# Substitutions in a minibinder against a BrnT family toxin from Sphingomonadaceae

Target, BrnT family toxin: MEIEFDPAKDEINRGKRHVPLAFGVEVFSDAEMLIVPTIRIEDEEQRYKAIGLIDGRLWTVIYVMREYRYRFISVRKSNGTEQRLYSGIAR

Starting binder: QELSEEERRRRRSLIRFIALHLKNIRVNSSKAKRIEIQLEKIKKKKKKKKKKGGGGDDDDDEAEAEAEAAIPIYYEAIKVDFKMIRLLLKKLLQ

Backbone model:
Amino acid sequence: MEIEFDPAKDEINRGKRHVPLAFGVEVFSDAEMLIVPTIRIEDEEQRYKAIGLIDGRLWTVIYVMREYRYRFISVRKSNGTEQRLYSGIAR
Amino acid sequence: QELSEEERRRRRSLIRFIALHLKNIRVNSSKAKRIEIQLEKIKKKKKKKKKKGGGGDDDDDEAEAEAEAAIPIYYEAIKVDFKMIRLLLKKLLQ
Repeated sequence: MEIEFDPAKDEINRGKRHVPLAFGVEVFSDAEMLIVPTIRIEDEEQRYKAIGLIDGRLWTVIYVMREYRYRFISVRKSNGTEQRLYSGIAR
Repeated sequence: QELSEEERRRRRSLIRFIALHLKNIRVNSSKAKRIEIQLEKIKKKKKKKKKKGGGGDDDDDEAEAEAEAAIPIYYEAIKVDFKMIRLLLKKLLQ
């Protein structure tokens, strides 16, 4: 798996989320990882959420595709909606 | 003929992206099917409560709304996966 990221975004993510963007690679090791598109803004790149388990906790990677690489934008703990999508269970 | 090292890496990466999107179609399809089954059970349960003259159940209404909101998200993701696979195949065959 080939990834890239903006070093400035990586520094922000480390400060706010206490993990490097590269941590998001571990989400892609989850066999049940879920990818959903985000709301598309007109004339912008399609963004994706990859939602997966790392050590019993759900994480979300926000990324775009650049040629043959994943460009990571942010990596954070999954919110409630993302957790429900991942589980595939209605309340 | 012989492909450069860089071109071989590019092709392997594109193949891995295609495989990832194919897998994601399976994951989203599986979740959509589970939620659709759950939605049918909720609707059947609500129909039985109506027949007995009971009022609506707020938890059942919330569960129904959540299922109905989630289903199109899974199908939109599948649609995007097919679009991306088509684009990636086009790049691979160039």

All structures and binding outcomes described here are computational predictions, not assay results.

## Variant 1: M84R

Introduced into the binder, M84R gives an improved predicted affinity. At this helix 2 position, methionine and arginine both only graze target Y48 and M65. Elsewhere, binder R34 gains packing against target G88, while binder L14 loses target Y68. These shifts do not clearly explain the gain. M84R is carried forward.

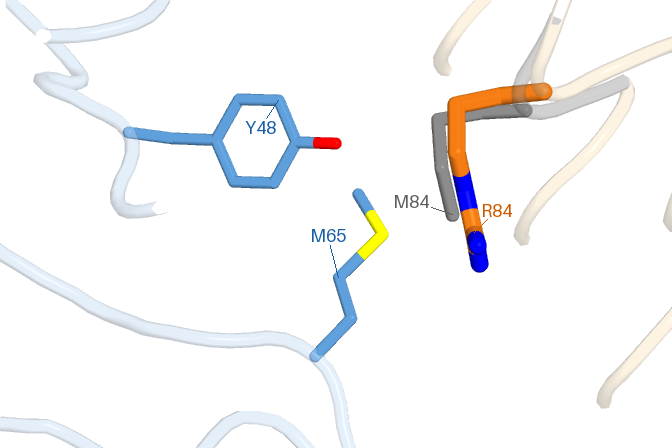
M84R beside target Y48 and M65, with the old side chain in gray, the new one in orange and target residues in blue. Here and below, any dashes link polar atoms that lie close in one sampled model; the description keeps to bonds found in a majority of the models.

## Variant 2: R16L

According to the model, R16L likely has no effect on binding. Neither arginine nor leucine makes a lasting target contact from this helix 1 position, which may explain why the charge is dispensable. The substitution is not kept.

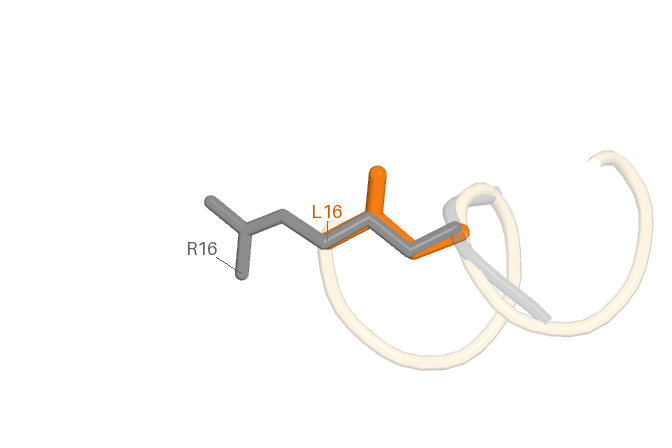
R16L, with no target residue near enough to draw.

## Variant 3: S13F

For S13F, predicted binding stays put. Serine in helix 1 rests against target Y68, and the larger phenylalanine keeps that contact while also reaching target E2. Both are loop residues, and extra bulk against them seems to add little. S13 remains.

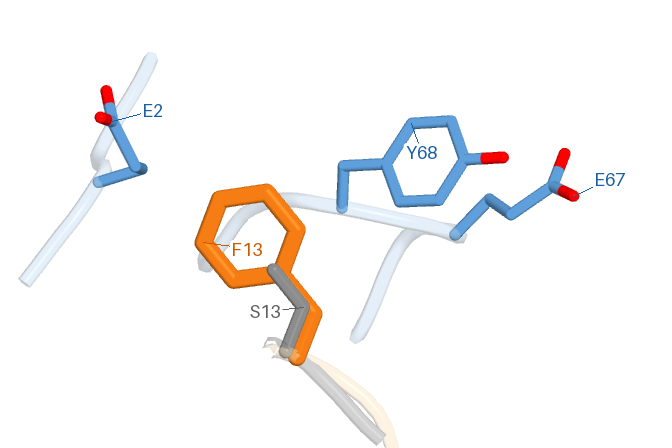
S13F with target E2, E67 and Y68.

## Variant 4: R9K

With the best design so far as the baseline, R9K leaves predicted affinity about the same. The helix 1 arginine lies near the like-charged target R69, whereas lysine, though still positive, has no persistent target contact. Any repulsion relieved appears minor, and R9 stays.

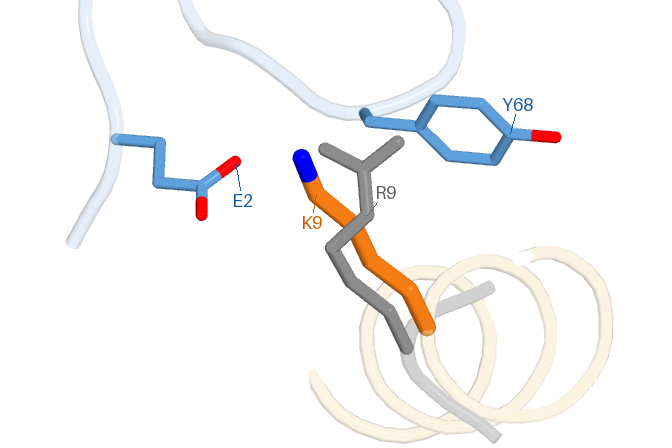
R9K with target E2 and Y68.

## Variant 5: E66D

The modeled complex suggests that E66D does not change binding relative to the best design so far. Glutamate in helix 2 packs against target R84 and R91, forming a salt bridge with the former and a hydrogen bond to the backbone of the latter. The shorter aspartate instead forms salt bridges with both arginines, while binder K31 and R34 lose packing around target G88. Either acid seems to suit this basic patch, and E66 is retained.

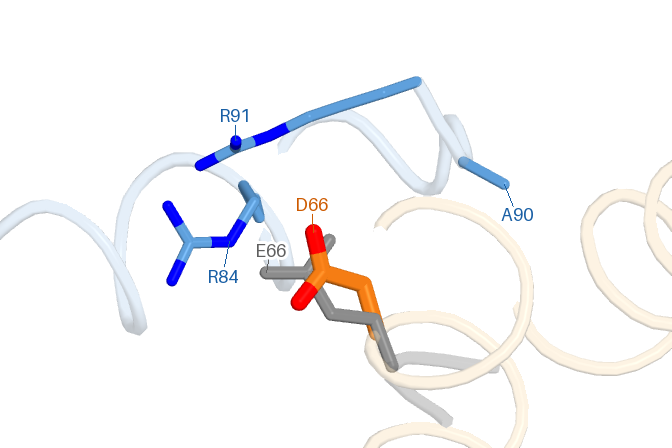
E66D with target R84, A90 and R91.

## Variant 6: A77S

Placed in the binder, A77S conserves the predicted affinity. Serine preserves alanine's contact from helix 2 to target V36 and adds a hydrogen bond to the backbone of target I35. The cost of taking a hydroxyl out of water may offset that bond. A77 stays.

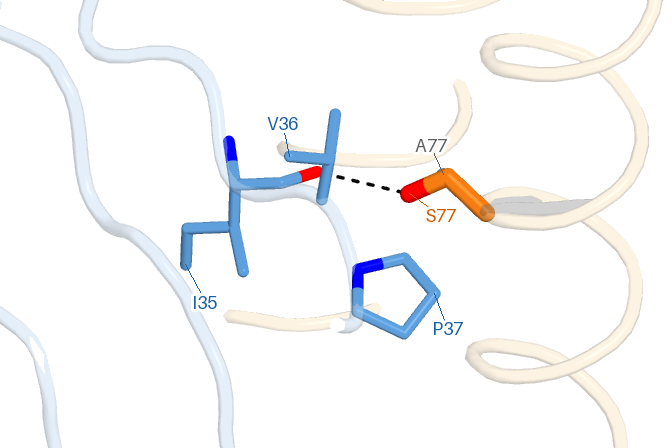
A77S with target I35, V36 and P37.

## Variant 7: K31Y

The model indicates that K31Y likely diminishes binding greatly. Lysine in helix 1 hydrogen-bonds to the backbone of target Y86 and packs against target Y86 and G88. The tyrosine variant has no reliably predicted binding pose, so its contacts cannot be interpreted. Possibly a rigid ring cannot fit where the slender, flexible lysine does. The substitution is dropped.

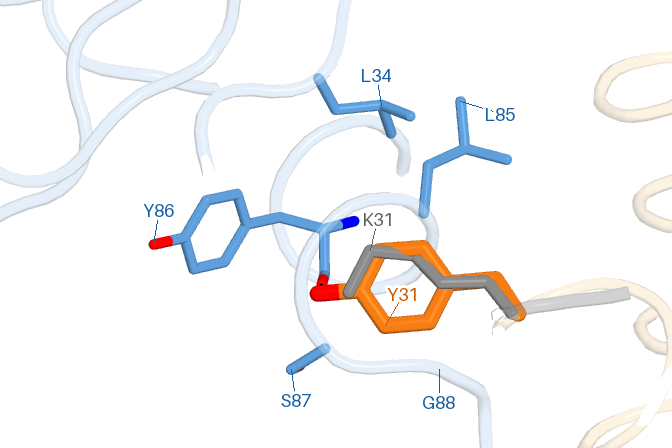
K31Y with target L34, L85, Y86, S87 and G88.

## Variant 8: V27E

With V27E, predicted binding goes down. Valine in helix 1 packs against target L34, whereas glutamate only skims target residues A31 to L34. Binder R10 and K23 also lose packing, and binder K31 loses its hydrogen bond to target Y86. An acid is probably a poor partner for a leucine, especially near the acidic target E32. V27 is retained.

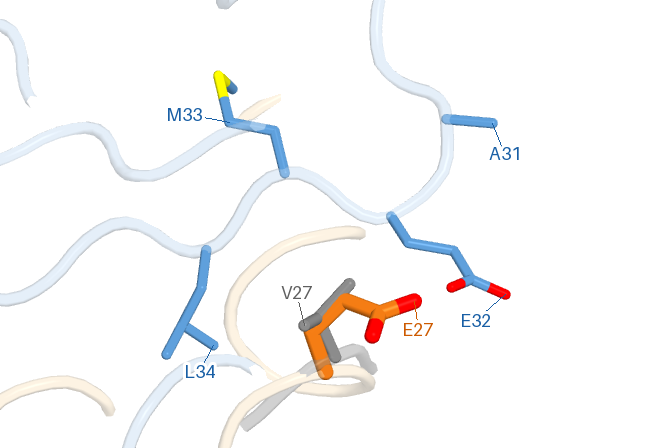
V27E with target A31, E32, M33 and L34.

## Variant 9: E62I

Relative to the best design so far, E62I keeps predicted affinity at baseline. In helix 2, a salt bridge to target R91 gives way to packing against the same residue, and binder R34 loses target G88. This salt bridge to the target's last residue appears replaceable. The substitution is not adopted.

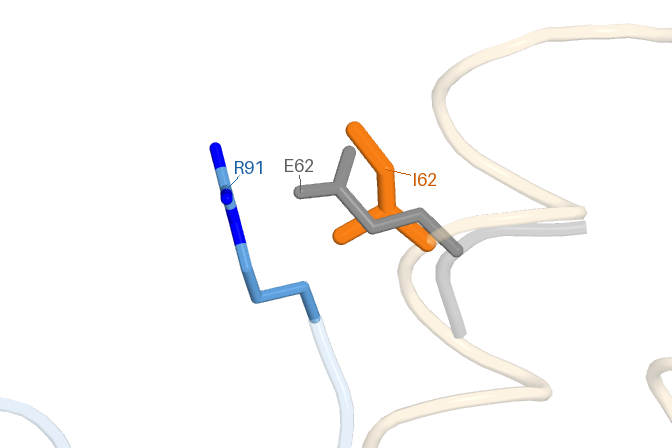
E62I beside target R91.

## Variant 10: L20R+N28E

The modeled complex suggests that L20R+N28E greatly loosens binding compared with the best design so far. Both positions lie in helix 1. Leucine packs against target I35 and Y70, whereas arginine contacts target M33 and hydrogen-bonds to the backbone of target F28. Glutamate loses asparagine's hydrogen bond to the target I35 backbone, and binder N24 loses its bond there too.

Charges beside this largely nonpolar strand, and the loss of its backbone bonds, could both be costly. The two effects cannot be separated, and neither substitution is kept.

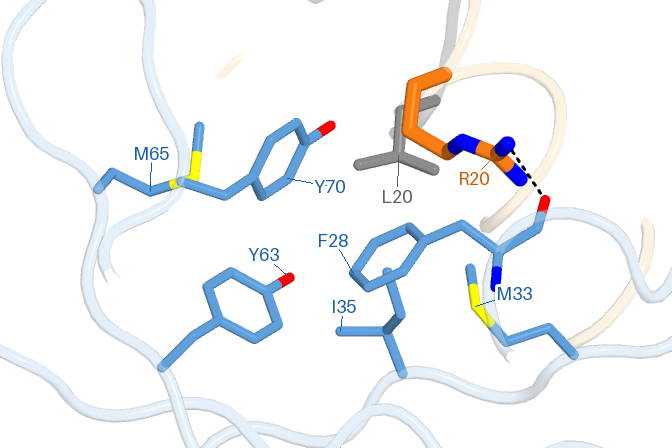
L20R with nearby target residues, including F28, M33, I35 and Y70.

## Variant 11: N24L

In the binder, N24L leaves the predicted affinity severely compromised. Asparagine in helix 1 packs against target I35 and hydrogen-bonds to its backbone. Leucine, whose side chain cannot form that bond, contacts target M33 instead. Binder L20 also shifts from target I35 and Y70 to M33, and binder S13 loses target Y68. The asparagine probably helps hold the helix in position along the strand, and it stays.

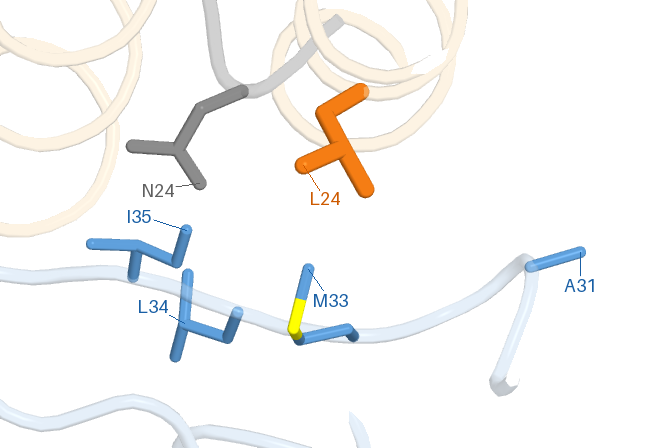
N24L with target A31, M33, L34 and I35.

## Variant 12: A70P

By the model's account, A70P likely diminishes binding. Alanine makes only marginal contact with target L85, and proline does the same with target L85 and A90. Binder E66 loses its packing and salt bridge with target R84, and binder K31 loses packing against target Y86. Proline lacks the backbone NH that a helix needs and may distort helix 2. It is not kept.

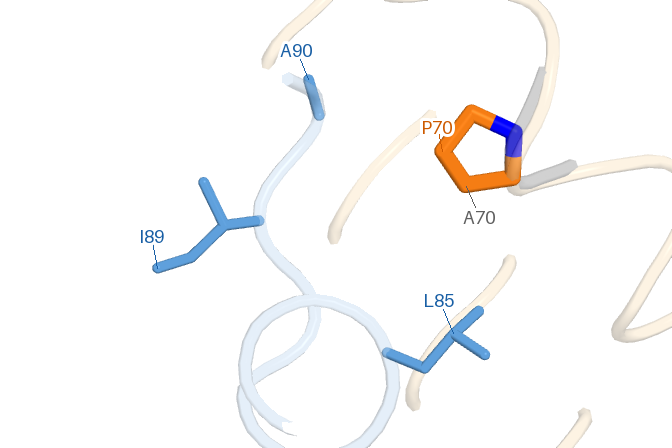
A70P with target L85, I89 and A90.

## Variant 13: R34K+Y74F

For R34K+Y74F, predicted binding falls. Arginine in helix 1 hydrogen-bonds to the backbone of target S87 and packs against target G88, while lysine only brushes S87. In helix 2, phenylalanine keeps tyrosine's packing against target L34 and L85 but lacks the hydroxyl that bonds to the L85 backbone. Binder Q38 also loses its bond to target A90.

These conservative substitutions plausibly loosen the hold on the target's C-terminal backbone, although their separate contributions are unknown. Both are dropped.

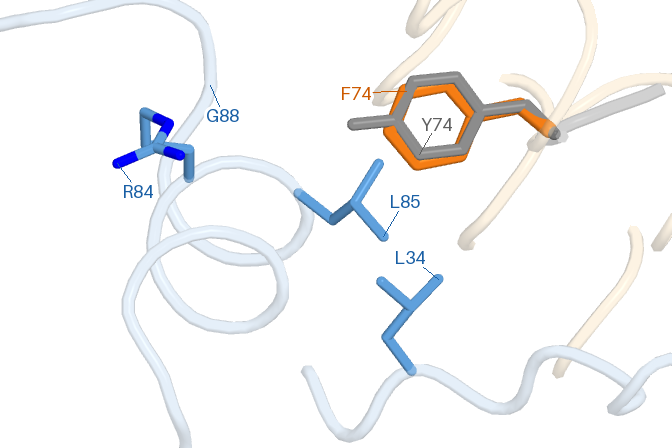
Y74F with target L34, R84, L85 and G88.

## Variant 14: L20F+E62D

Against the best design so far, L20F+E62D sharply lowers predicted affinity. Phenylalanine keeps leucine's contacts with target I35 and Y70 and adds target F28 and M33. Aspartate loses the salt bridge to target R91, and binder K31 and R34 lose packing against target G88.

Because E62I gives up the same salt bridge without a penalty, crowding of helix 1 by the ring is a plausible cause, but neither substitution is tested alone. The pair is discarded.

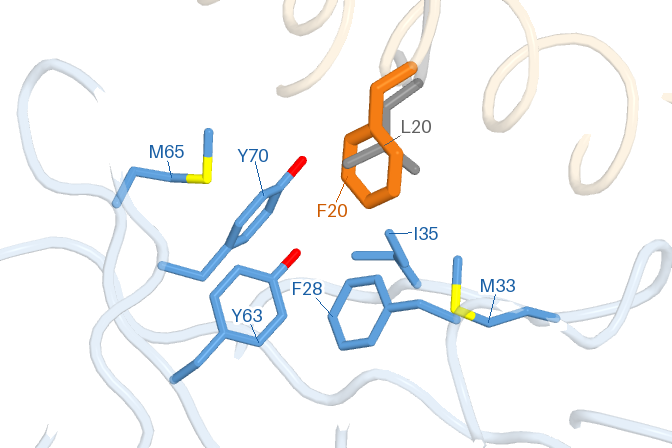
L20F with nearby target residues, including F28, M33, I35 and Y70.

## Variant 15: E76F

The modeled complex suggests that E76F leaves binding comparable to that of the best design so far. Glutamate in helix 2 hardly reaches target P37, whereas phenylalanine packs against it, as aromatic rings often do with proline. Meanwhile, binder E66 loses its contacts with target R84, and binder R34 loses target G88. Gains and losses may cancel, and E76 remains.

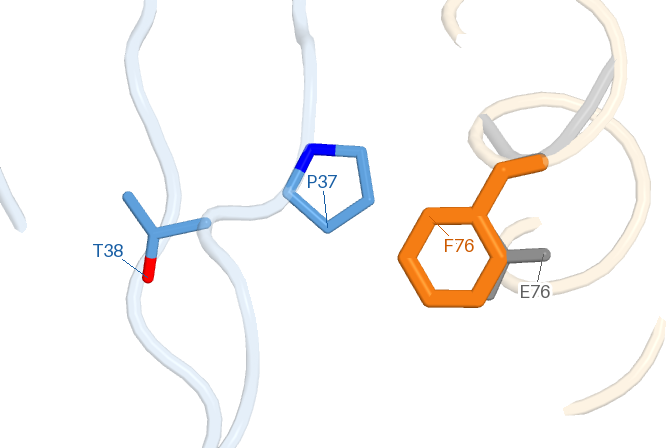
E76F with target P37 and T38.

## Variant 16: L20I+A70L

Introduced together, L20I+A70L gives an improved predicted affinity. Isoleucine stays nonpolar but touches target I35 and Y70 more lightly than leucine. At binder position 70, leucine packs against target R84 and L85, filling space that alanine leaves open. Binder N28, Q38 and R84 gain packing against target L34, I89 and M65, respectively, while binder H21 loses target M65.

Better nonpolar packing from helix 2 could account for the gain, but no variant isolates either substitution. Both are carried forward.

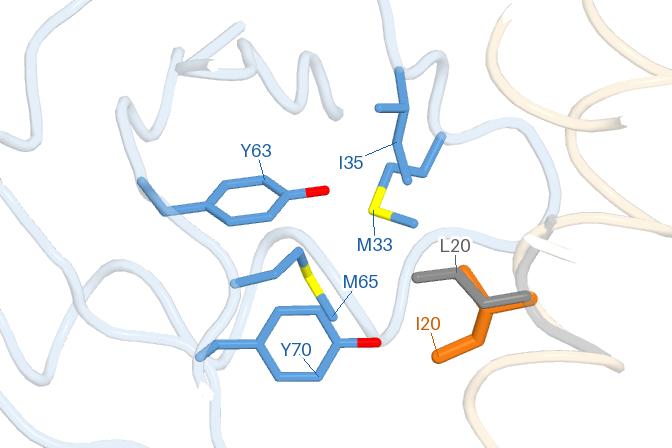
L20I with nearby target residues, including M33, I35, M65 and Y70.

## Variant 17: K41E

From the model, K41E likely has no effect on binding. Neither residue holds a contact with the target from this helix 1 position, so the charge reversal presumably matters little. K41 stays.

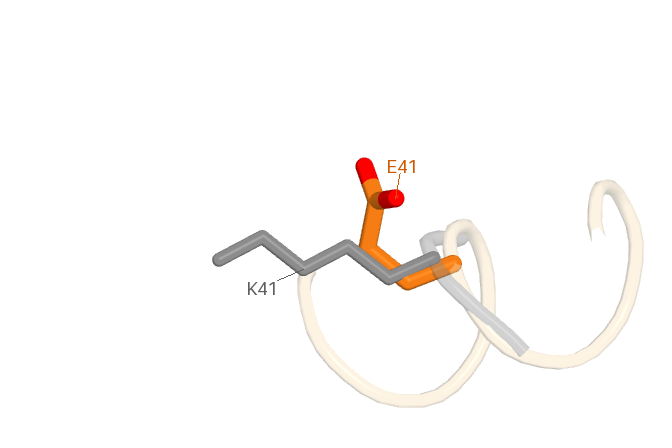
K41E, with no target residue within drawing range.

## Variant 18: A63D

With A63D, predicted binding drops steeply. Alanine in helix 2 lightly touches target A90 and R91. Aspartate forms a salt bridge with target R91, but binder E66 loses its hydrogen bond to that residue's backbone, and binder R84 loses target M65. The new acid may draw the target's tail out of position or repel binder E62 and E66, although the contacts do not fully explain so large a loss. A63 is retained.

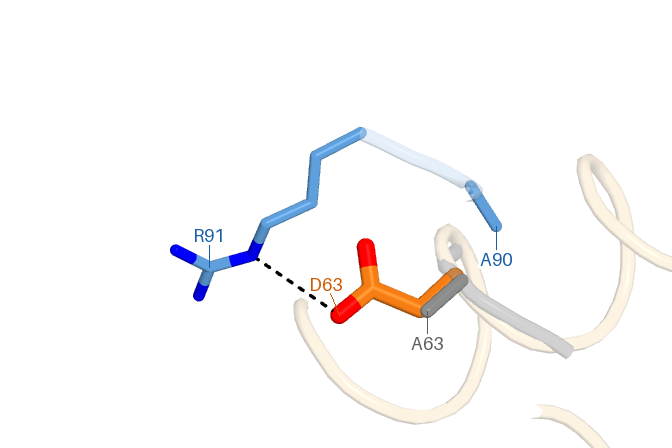
A63D with target A90 and R91.

## Final design and target preferences

The best design overall is variant 16, which carries L20I+A70L+M84R. It is predicted to bind better than the starting design, with a confidently modeled interface.

Final binder: QELSEEERRRRRSLIRFIAIHLKNIRVNSSKAKRIEIQLEKIKKKKKKKKKKGGGGDDDDDEAEAEAEALIPIYYEAIKVDFKRIRLLLKKLLQ

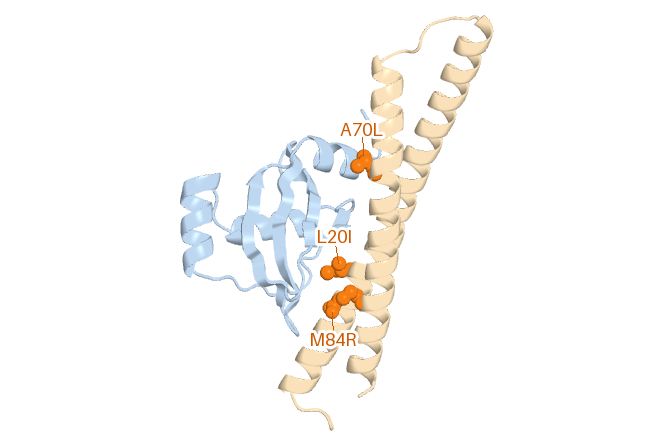
The final complex, with the target in pale blue, the binder in pale orange and side chains that differ from the start as orange spheres.

The predictions favor a binder that combines backbone hydrogen bonds with closely fitted nonpolar packing. Along the target strand from L34 to P37, they favor an amide at binder position 24, with N28 also bonding to the target I35 backbone, and a compact nonpolar residue at binder position 27. Binder I73, A77 and V80 extend this packing, while binder F17 covers target M65 and Y68 to Y70.

At the target's C-terminal helix and tail, the favored design presents K31, R34, Q38 and Y74, all of which hydrogen-bond to the target backbone. It places an acid at binder position 66 beside target R84 and R91, and a small, uncharged residue at binder position 63. Binder R84 is favored over methionine for unclear reasons, and binder I20 and L70 are supported only as a pair. Binder positions 9, 13, 16, 41, 62, 76 and 77 tolerate the substitutions tried without a predicted gain.

The predictions disfavor leucine at binder position 24, an acid at 27 or 63, tyrosine at 31 and proline at 70. They also disfavor R34K+Y74F and both pairs that put a larger residue at binder position 20. An added salt bridge or hydrophobic contact is not enough to raise predicted affinity, and the variants that fare best preserve the existing hydrogen bonds to the target backbone.